# An antibody Fv against a HicB-like antitoxin

The starting design was an antibody Fv modelled against a HicB-like antitoxin domain-containing protein from Pseudomonadota, whose sequence here may cover only one domain.

Target: MKYLIAIDPGTDDTAFGVVVPDLPGCFSAGDTVEEAIDNAHEAAKLWLETVIDDGGTVPSASPFSALQIKDDYKGWIWAVINVDLSDYPTKQSAY

Starting design: VH: QVQLVQSGAEVKKPGASVKVSCKAFGYTFTSYLMHWVRQAPGQGLEWVGWIDPDSGYTNYAQKFQGRVTMTRDTSISTAYMELSRLRSDDTAVYYCAREGRWFNALAIWGQGTMVTVSS VL: DIQMTQSPSSVSASVGDRVTIACRASESVIFALNWYQQRPGKAPQLLIYAVSRLHSGVPSRFSGSGSGTDFTLTINSLQPEDFATYYCQQGLGRYWTFGGGTKLEIK

Every structure and binding outcome was computed, with nothing measured. Numbering runs sequentially along each chain rather than by an antibody scheme, and binder residues are marked heavy or light.

Heavy Leu33 and Trp50 rested on Pro24 in a target loop. CDR-H3 covered the target's strands, with heavy Trp102 against target Asp8, Gly17, Ala29 and nearby Trp76. CDR-L3 lay along a target helix, where light Arg94 and Tyr95 reached target Asp54. Each mutant was built on, and compared with, the current lead, the best design up to that point.

## The heavy-chain loops and CDR-L3

The first mutant combined heavy p.Asp52Tyr in CDR-H2 with heavy p.Phe103Thr in CDR-H3. The aspartate had only grazed target Pro24, and the phenylalanine target Phe27. The pair was favored by the calculation and became the current lead. Heavy Tyr52 packed against Pro24, while heavy Thr103 had no lasting target contact. Aromatic rings often stack well on proline, but this mutant alone could not apportion the credit.

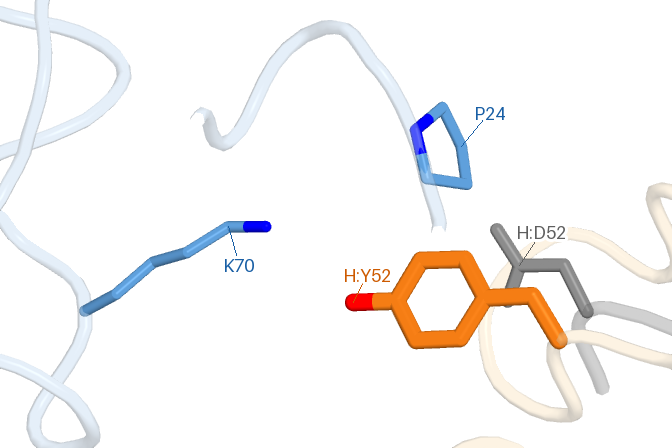
Heavy p.Asp52Tyr, with the old side chain gray, the new one orange, and target Pro24 and Lys70 blue. These views use one predicted model apiece and draw its polar contacts as dashes; only those that persist from model to model count as bonds in the text.

Heavy p.Arg101Lys changed a CDR-H3 arginine that lay against target Asp72 and Trp76, with a salt bridge and a backbone hydrogen bond to Asp72. The change was predicted to be neutral and was not kept. Lysine lost the salt bridge but retained the rest, suggesting that the bridge added little.

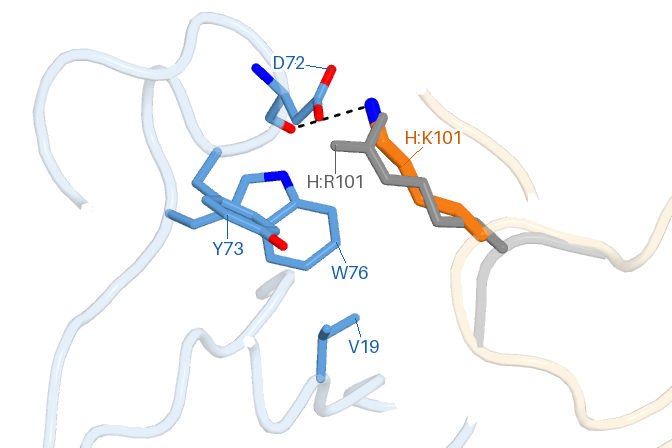
Heavy p.Arg101Lys with target Val19, Asp72, Tyr73 and Trp76.

In CDR-L3, light p.Gly93Ile added a side chain where glycine had brushed target Gly25, Leu46 and Trp47. Predicted affinity stayed about the same, and glycine remained. Isoleucine merely skimmed target Leu46 and Thr50 while packing shifted elsewhere, so its bulk probably buried little useful surface.

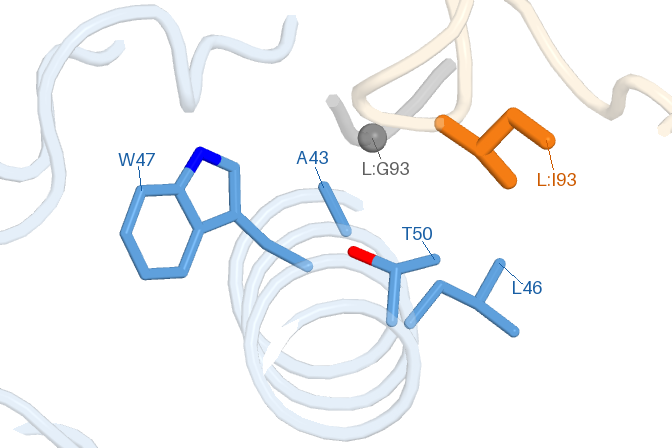
Light p.Gly93Ile with target Ala43, Leu46, Trp47 and Thr50.

Heavy p.Tyr52Asn replaced the ring lying on target Pro24 with a small amide. Predicted affinity decreased, so tyrosine stayed. Like the original aspartate, asparagine scarcely reached the proline, which suggested that this position needed a broad packing surface.

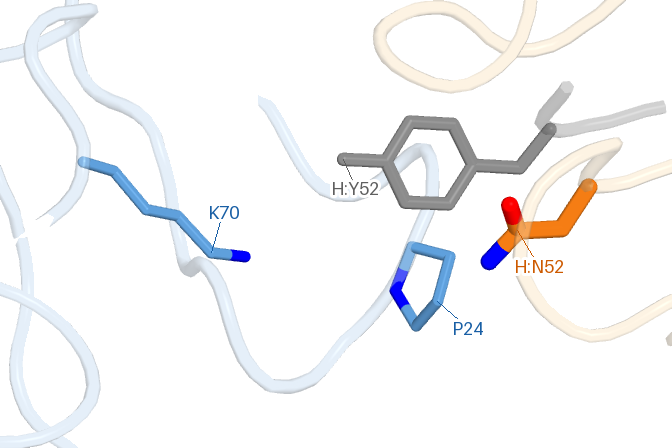
Heavy p.Tyr52Asn with target Pro24 and Lys70.

Light p.Arg94Ser shortened a CDR-L3 residue that ran along target Trp47, Thr50 and Val51, hydrogen-bonded to the backbone and side chain of Thr50, and formed a salt bridge with Asp54. The change was predicted to destabilize the complex and was dropped. Serine retained only the packing on Trp47, and some contacts elsewhere disappeared too. It probably lacked both the reach and the charge to engage this helix.

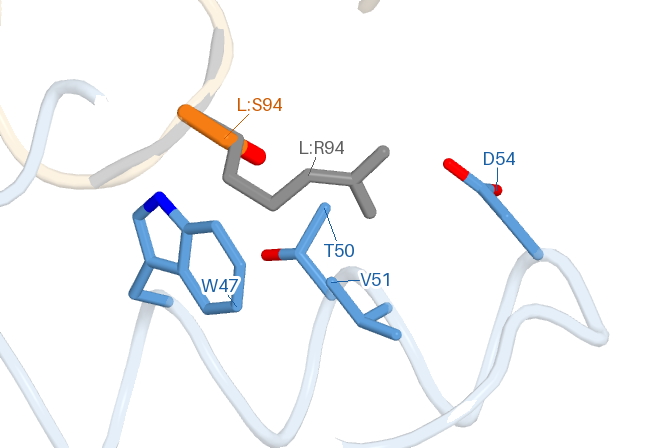
Light p.Arg94Ser with target Trp47, Thr50, Val51 and Asp54.

Further along the loop, light p.Trp96Leu replaced a tryptophan with no persistent target contact. This mutant was predicted to be beneficial and became the current lead. Leucine made no steady contact either, so the contacts did not explain the gain. A smaller side chain may have let neighboring loops settle differently.

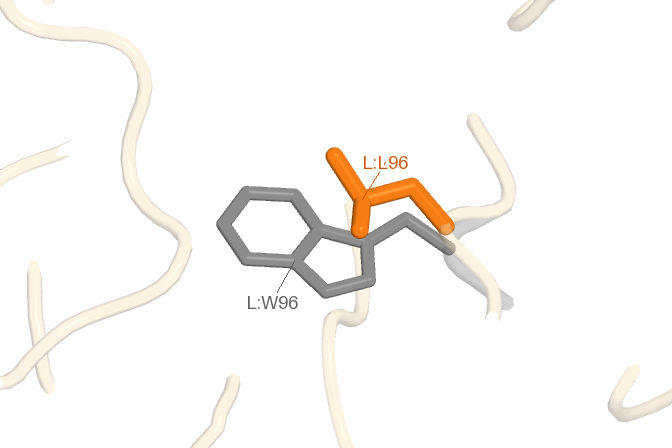
Light p.Trp96Leu, with no target residue near enough to be drawn.

## CDR-L1, CDR-L2 and the heavy-chain contacts

Light p.Ile30Asn put a polar residue in CDR-L1 where isoleucine had leaned on Asn39 and Glu42 of the target helix. The calculation showed no clear preference, and isoleucine was retained. Asparagine still packed against Asn39 and now hydrogen-bonded to Glu42. The new bond may only have repaid the lost packing and the cost of shedding water.

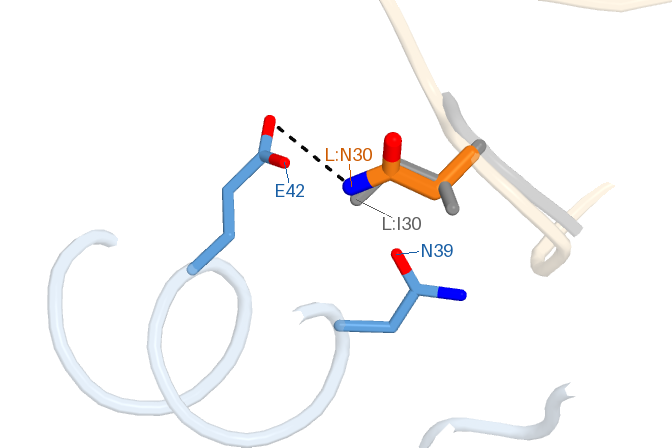
Light p.Ile30Asn with target Asn39 and Glu42.

Heavy p.Tyr52Trp enlarged the ring that covered target Pro24. Predicted affinity was essentially unchanged, and the current lead kept tyrosine. Tryptophan packed on the same proline. Together with the asparagine result, this suggested that an aromatic face was useful and that tyrosine already supplied enough of one.

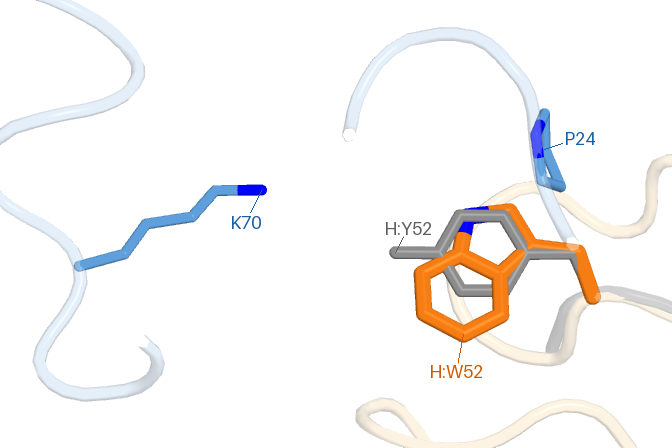
Heavy p.Tyr52Trp with target Pro24 and Lys70.

The next mutant paired heavy p.Trp102Gln with light p.Arg53Asn in CDR-L2. The tryptophan had hydrogen-bonded to target Asp8 and packed against it, Gly17, Ala29 and Trp76, whereas the arginine by then only grazed target Thr14 and Ala15. The calculation strongly disfavored the pair, and neither change was kept. Heavy Gln102 still touched Asp8 and Trp76 but lost Gly17, Ala29 and the hydrogen bond, and heavy Leu33 came off target Gly25. Light Asn53 remained as marginal as the arginine. Removing the large ring from the strands was the likelier cause, although neither change was tested alone.

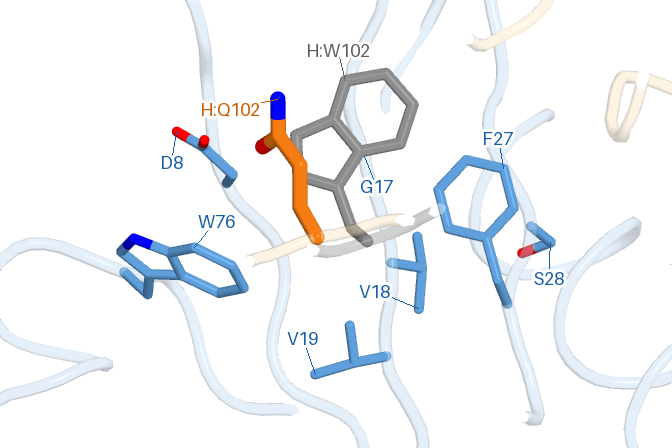
Heavy p.Trp102Gln with target residues including Asp8, Gly17, Phe27 and Trp76.

Heavy p.Tyr57Gln in CDR-H2 came together with heavy p.Asn104Ser in CDR-H3. The tyrosine had rested on target Trp47, while the asparagine had packed against target Phe27 and hydrogen-bonded to the backbone of target Gly25. The combination was predicted to be neutral and was not carried forward. Glutamine only brushed target Pro24 and Trp47, and serine hardly reached Phe27. The contacts did not explain why these losses were tolerated.

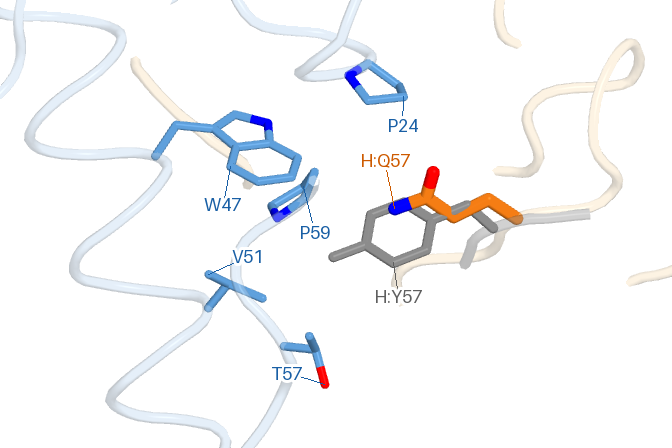
Heavy p.Tyr57Gln with target residues including Pro24, Trp47 and Val51.

Light p.Phe31Tyr added a hydroxyl to a CDR-L1 ring seated against target Phe27, Ser28, Ala29 and Asn39. Predicted affinity held level, and phenylalanine stayed. Tyrosine kept only Ala29 and Asn39, so the site seemed to allow some latitude in how an aromatic ring sat.

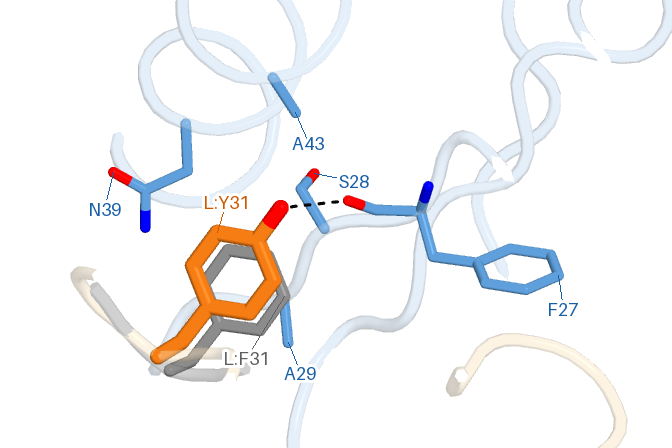
Light p.Phe31Tyr with target Phe27, Ser28, Ala29, Asn39 and Ala43.

## Around target Pro24, the strands and the helix

Heavy p.Pro53Ala changed a CDR-H2 proline that had no regular contact with the target. It was predicted to stabilize the complex and joined the current lead. Alanine also stayed clear of the target, and heavy Trp102 lost its hydrogen bond to target Asp8, so the contacts offered no explanation. Releasing the proline's backbone constraint might have helped the loop carrying heavy Tyr52 to fit.

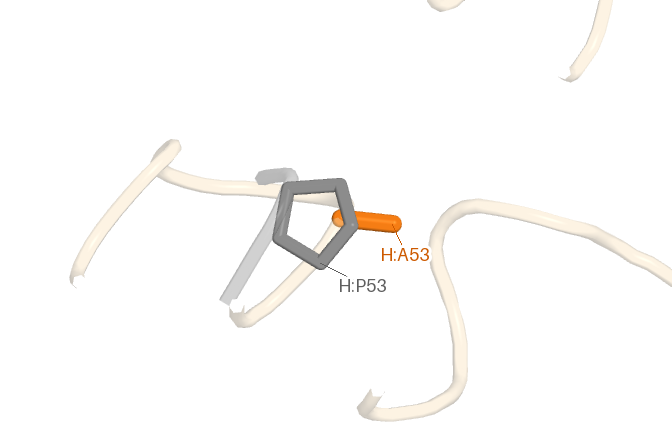
Heavy p.Pro53Ala, with no target residue close enough to appear.

Heavy p.Thr103Phe, restoring the starting residue, was combined with light p.Arg94Ile. The threonine had lightly touched target Phe27, and the arginine still held its packing, hydrogen bonds and salt bridge on the target helix. The mutant was predicted to be deleterious and was set aside. Heavy Phe103 pressed against target Ser28, Ala29 and Asn39, but heavy Trp102 lost its packing on target Asp8. Light Ile94 touched target Trp47 and Thr50 without any polar bonds. Either change could have been responsible.

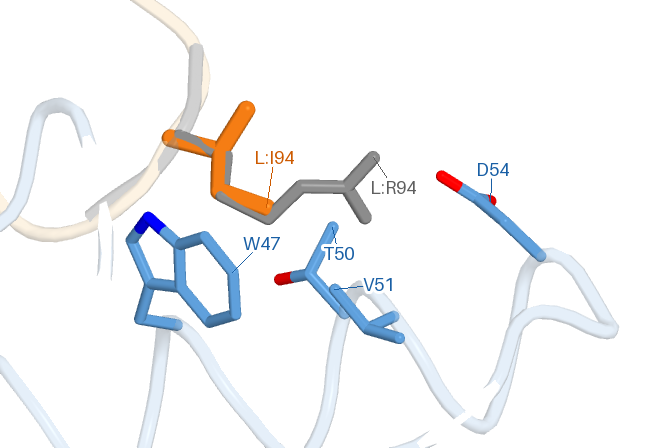
Light p.Arg94Ile with target Trp47, Thr50, Val51 and Asp54.

Light p.Arg94Leu, made alone, replaced the same arginine that bonded to target Thr50 and Asp54. Predicted affinity decreased, and arginine was retained. Leucine preserved the packing on target Trp47, Thr50 and Val51 but made neither the hydrogen bonds nor the salt bridge. Serine and isoleucine had lacked them too, which pointed to these polar interactions as arginine's advantage.

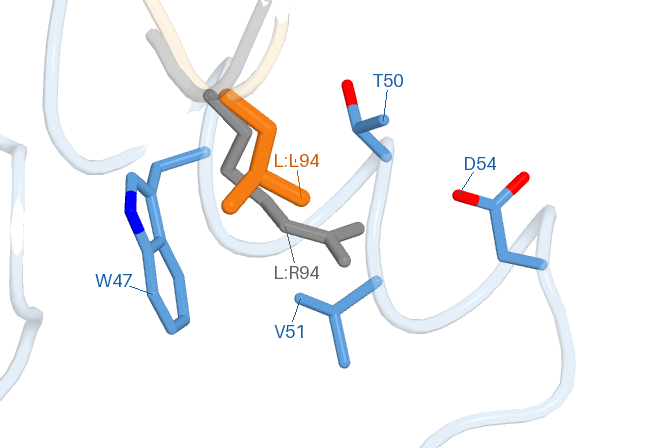
Light p.Arg94Leu with target Trp47, Thr50, Val51 and Asp54.

Heavy p.Thr103Phe was then made by itself, at the threonine that skimmed target Phe27. The calculation disfavored it, and threonine stayed. The ring packed against target Phe27, Ser28 and Ala29, but heavy Leu33, Arg101 and Trp102 lost their packing on target Pro24, Trp76 and Asp8, respectively. Its bulk probably displaced more useful neighbors, suggesting that threonine had contributed to the first mutant's gain.

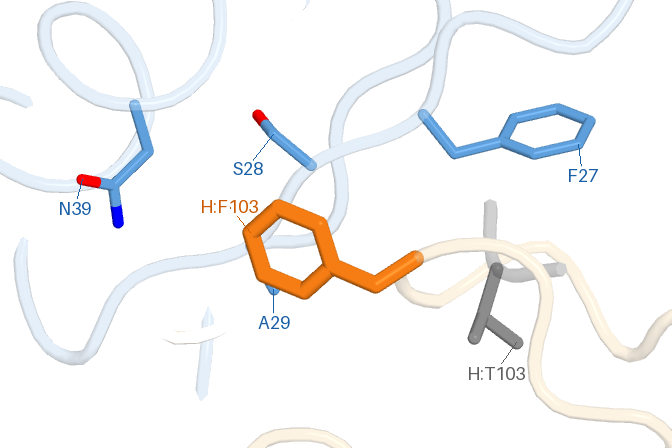
Heavy p.Thr103Phe with target Phe27, Ser28, Ala29 and Asn39.

Heavy p.Leu33Phe enlarged a CDR-H1 residue nestled against target Pro24 and Gly25. The change was predicted to destabilize the complex and was not adopted. Phenylalanine kept those contacts and reached target Phe27, but heavy Tyr52 came off Pro24, heavy Glu99 came off Phe27, and light Arg94 lost its bond to the target Thr50 side chain. Crowding again seemed likely.

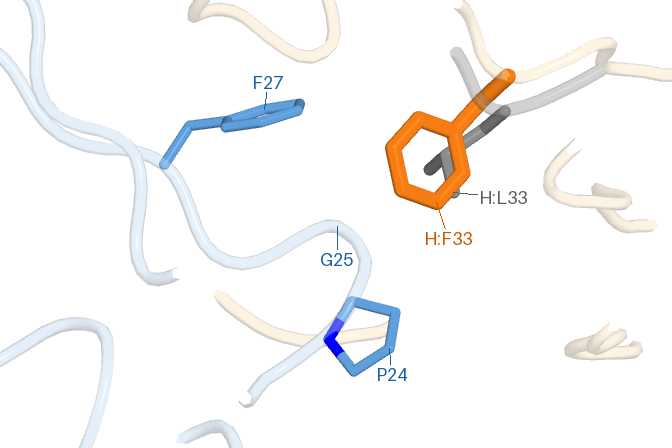
Heavy p.Leu33Phe with target Pro24, Gly25 and Phe27.

## The whole interface

The best design carried heavy p.Asp52Tyr, p.Pro53Ala and p.Phe103Thr with light p.Trp96Leu. The calculation strongly favored it over the start, and its interface was predicted with confidence.

Final design: VH: QVQLVQSGAEVKKPGASVKVSCKAFGYTFTSYLMHWVRQAPGQGLEWVGWIYADSGYTNYAQKFQGRVTMTRDTSISTAYMELSRLRSDDTAVYYCAREGRWTNALAIWGQGTMVTVSS VL: DIQMTQSPSSVSASVGDRVTIACRASESVIFALNWYQQRPGKAPQLLIYAVSRLHSGVPSRFSGSGSGTDFTLTINSLQPEDFATYYCQQGLGRYLTFGGGTKLEIK

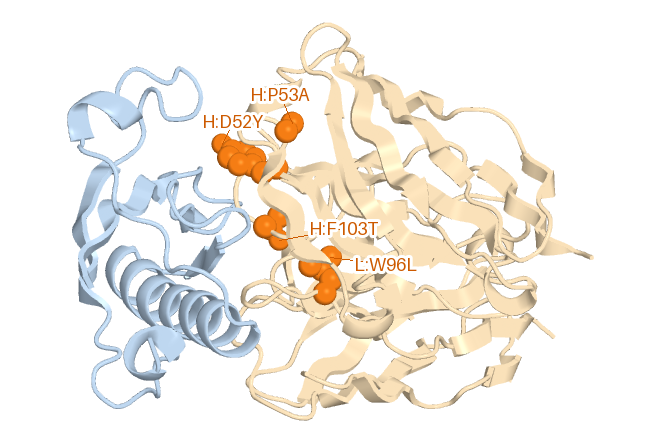
The final complex, with the target pale blue, the binder pale orange and side chains that differ from the start as orange spheres.

Against this target, the predictions favored an aromatic residue at heavy 52 over target Pro24, and arginine at light 94 to pack along the helix while bonding to target Thr50 and Asp54. Tryptophan at heavy 102 appeared to anchor the binder on the strands, though that evidence came from a double mutant. Away from direct contact, they favored alanine at heavy 53 and leucine at light 96.

The changes to avoid, by the same predictions, were a small polar residue at heavy 52, an uncharged one at light 94, and phenylalanine at heavy 33 or 103. At those last positions leucine and threonine were preferred, apparently because a larger ring gained contacts at its neighbors' expense.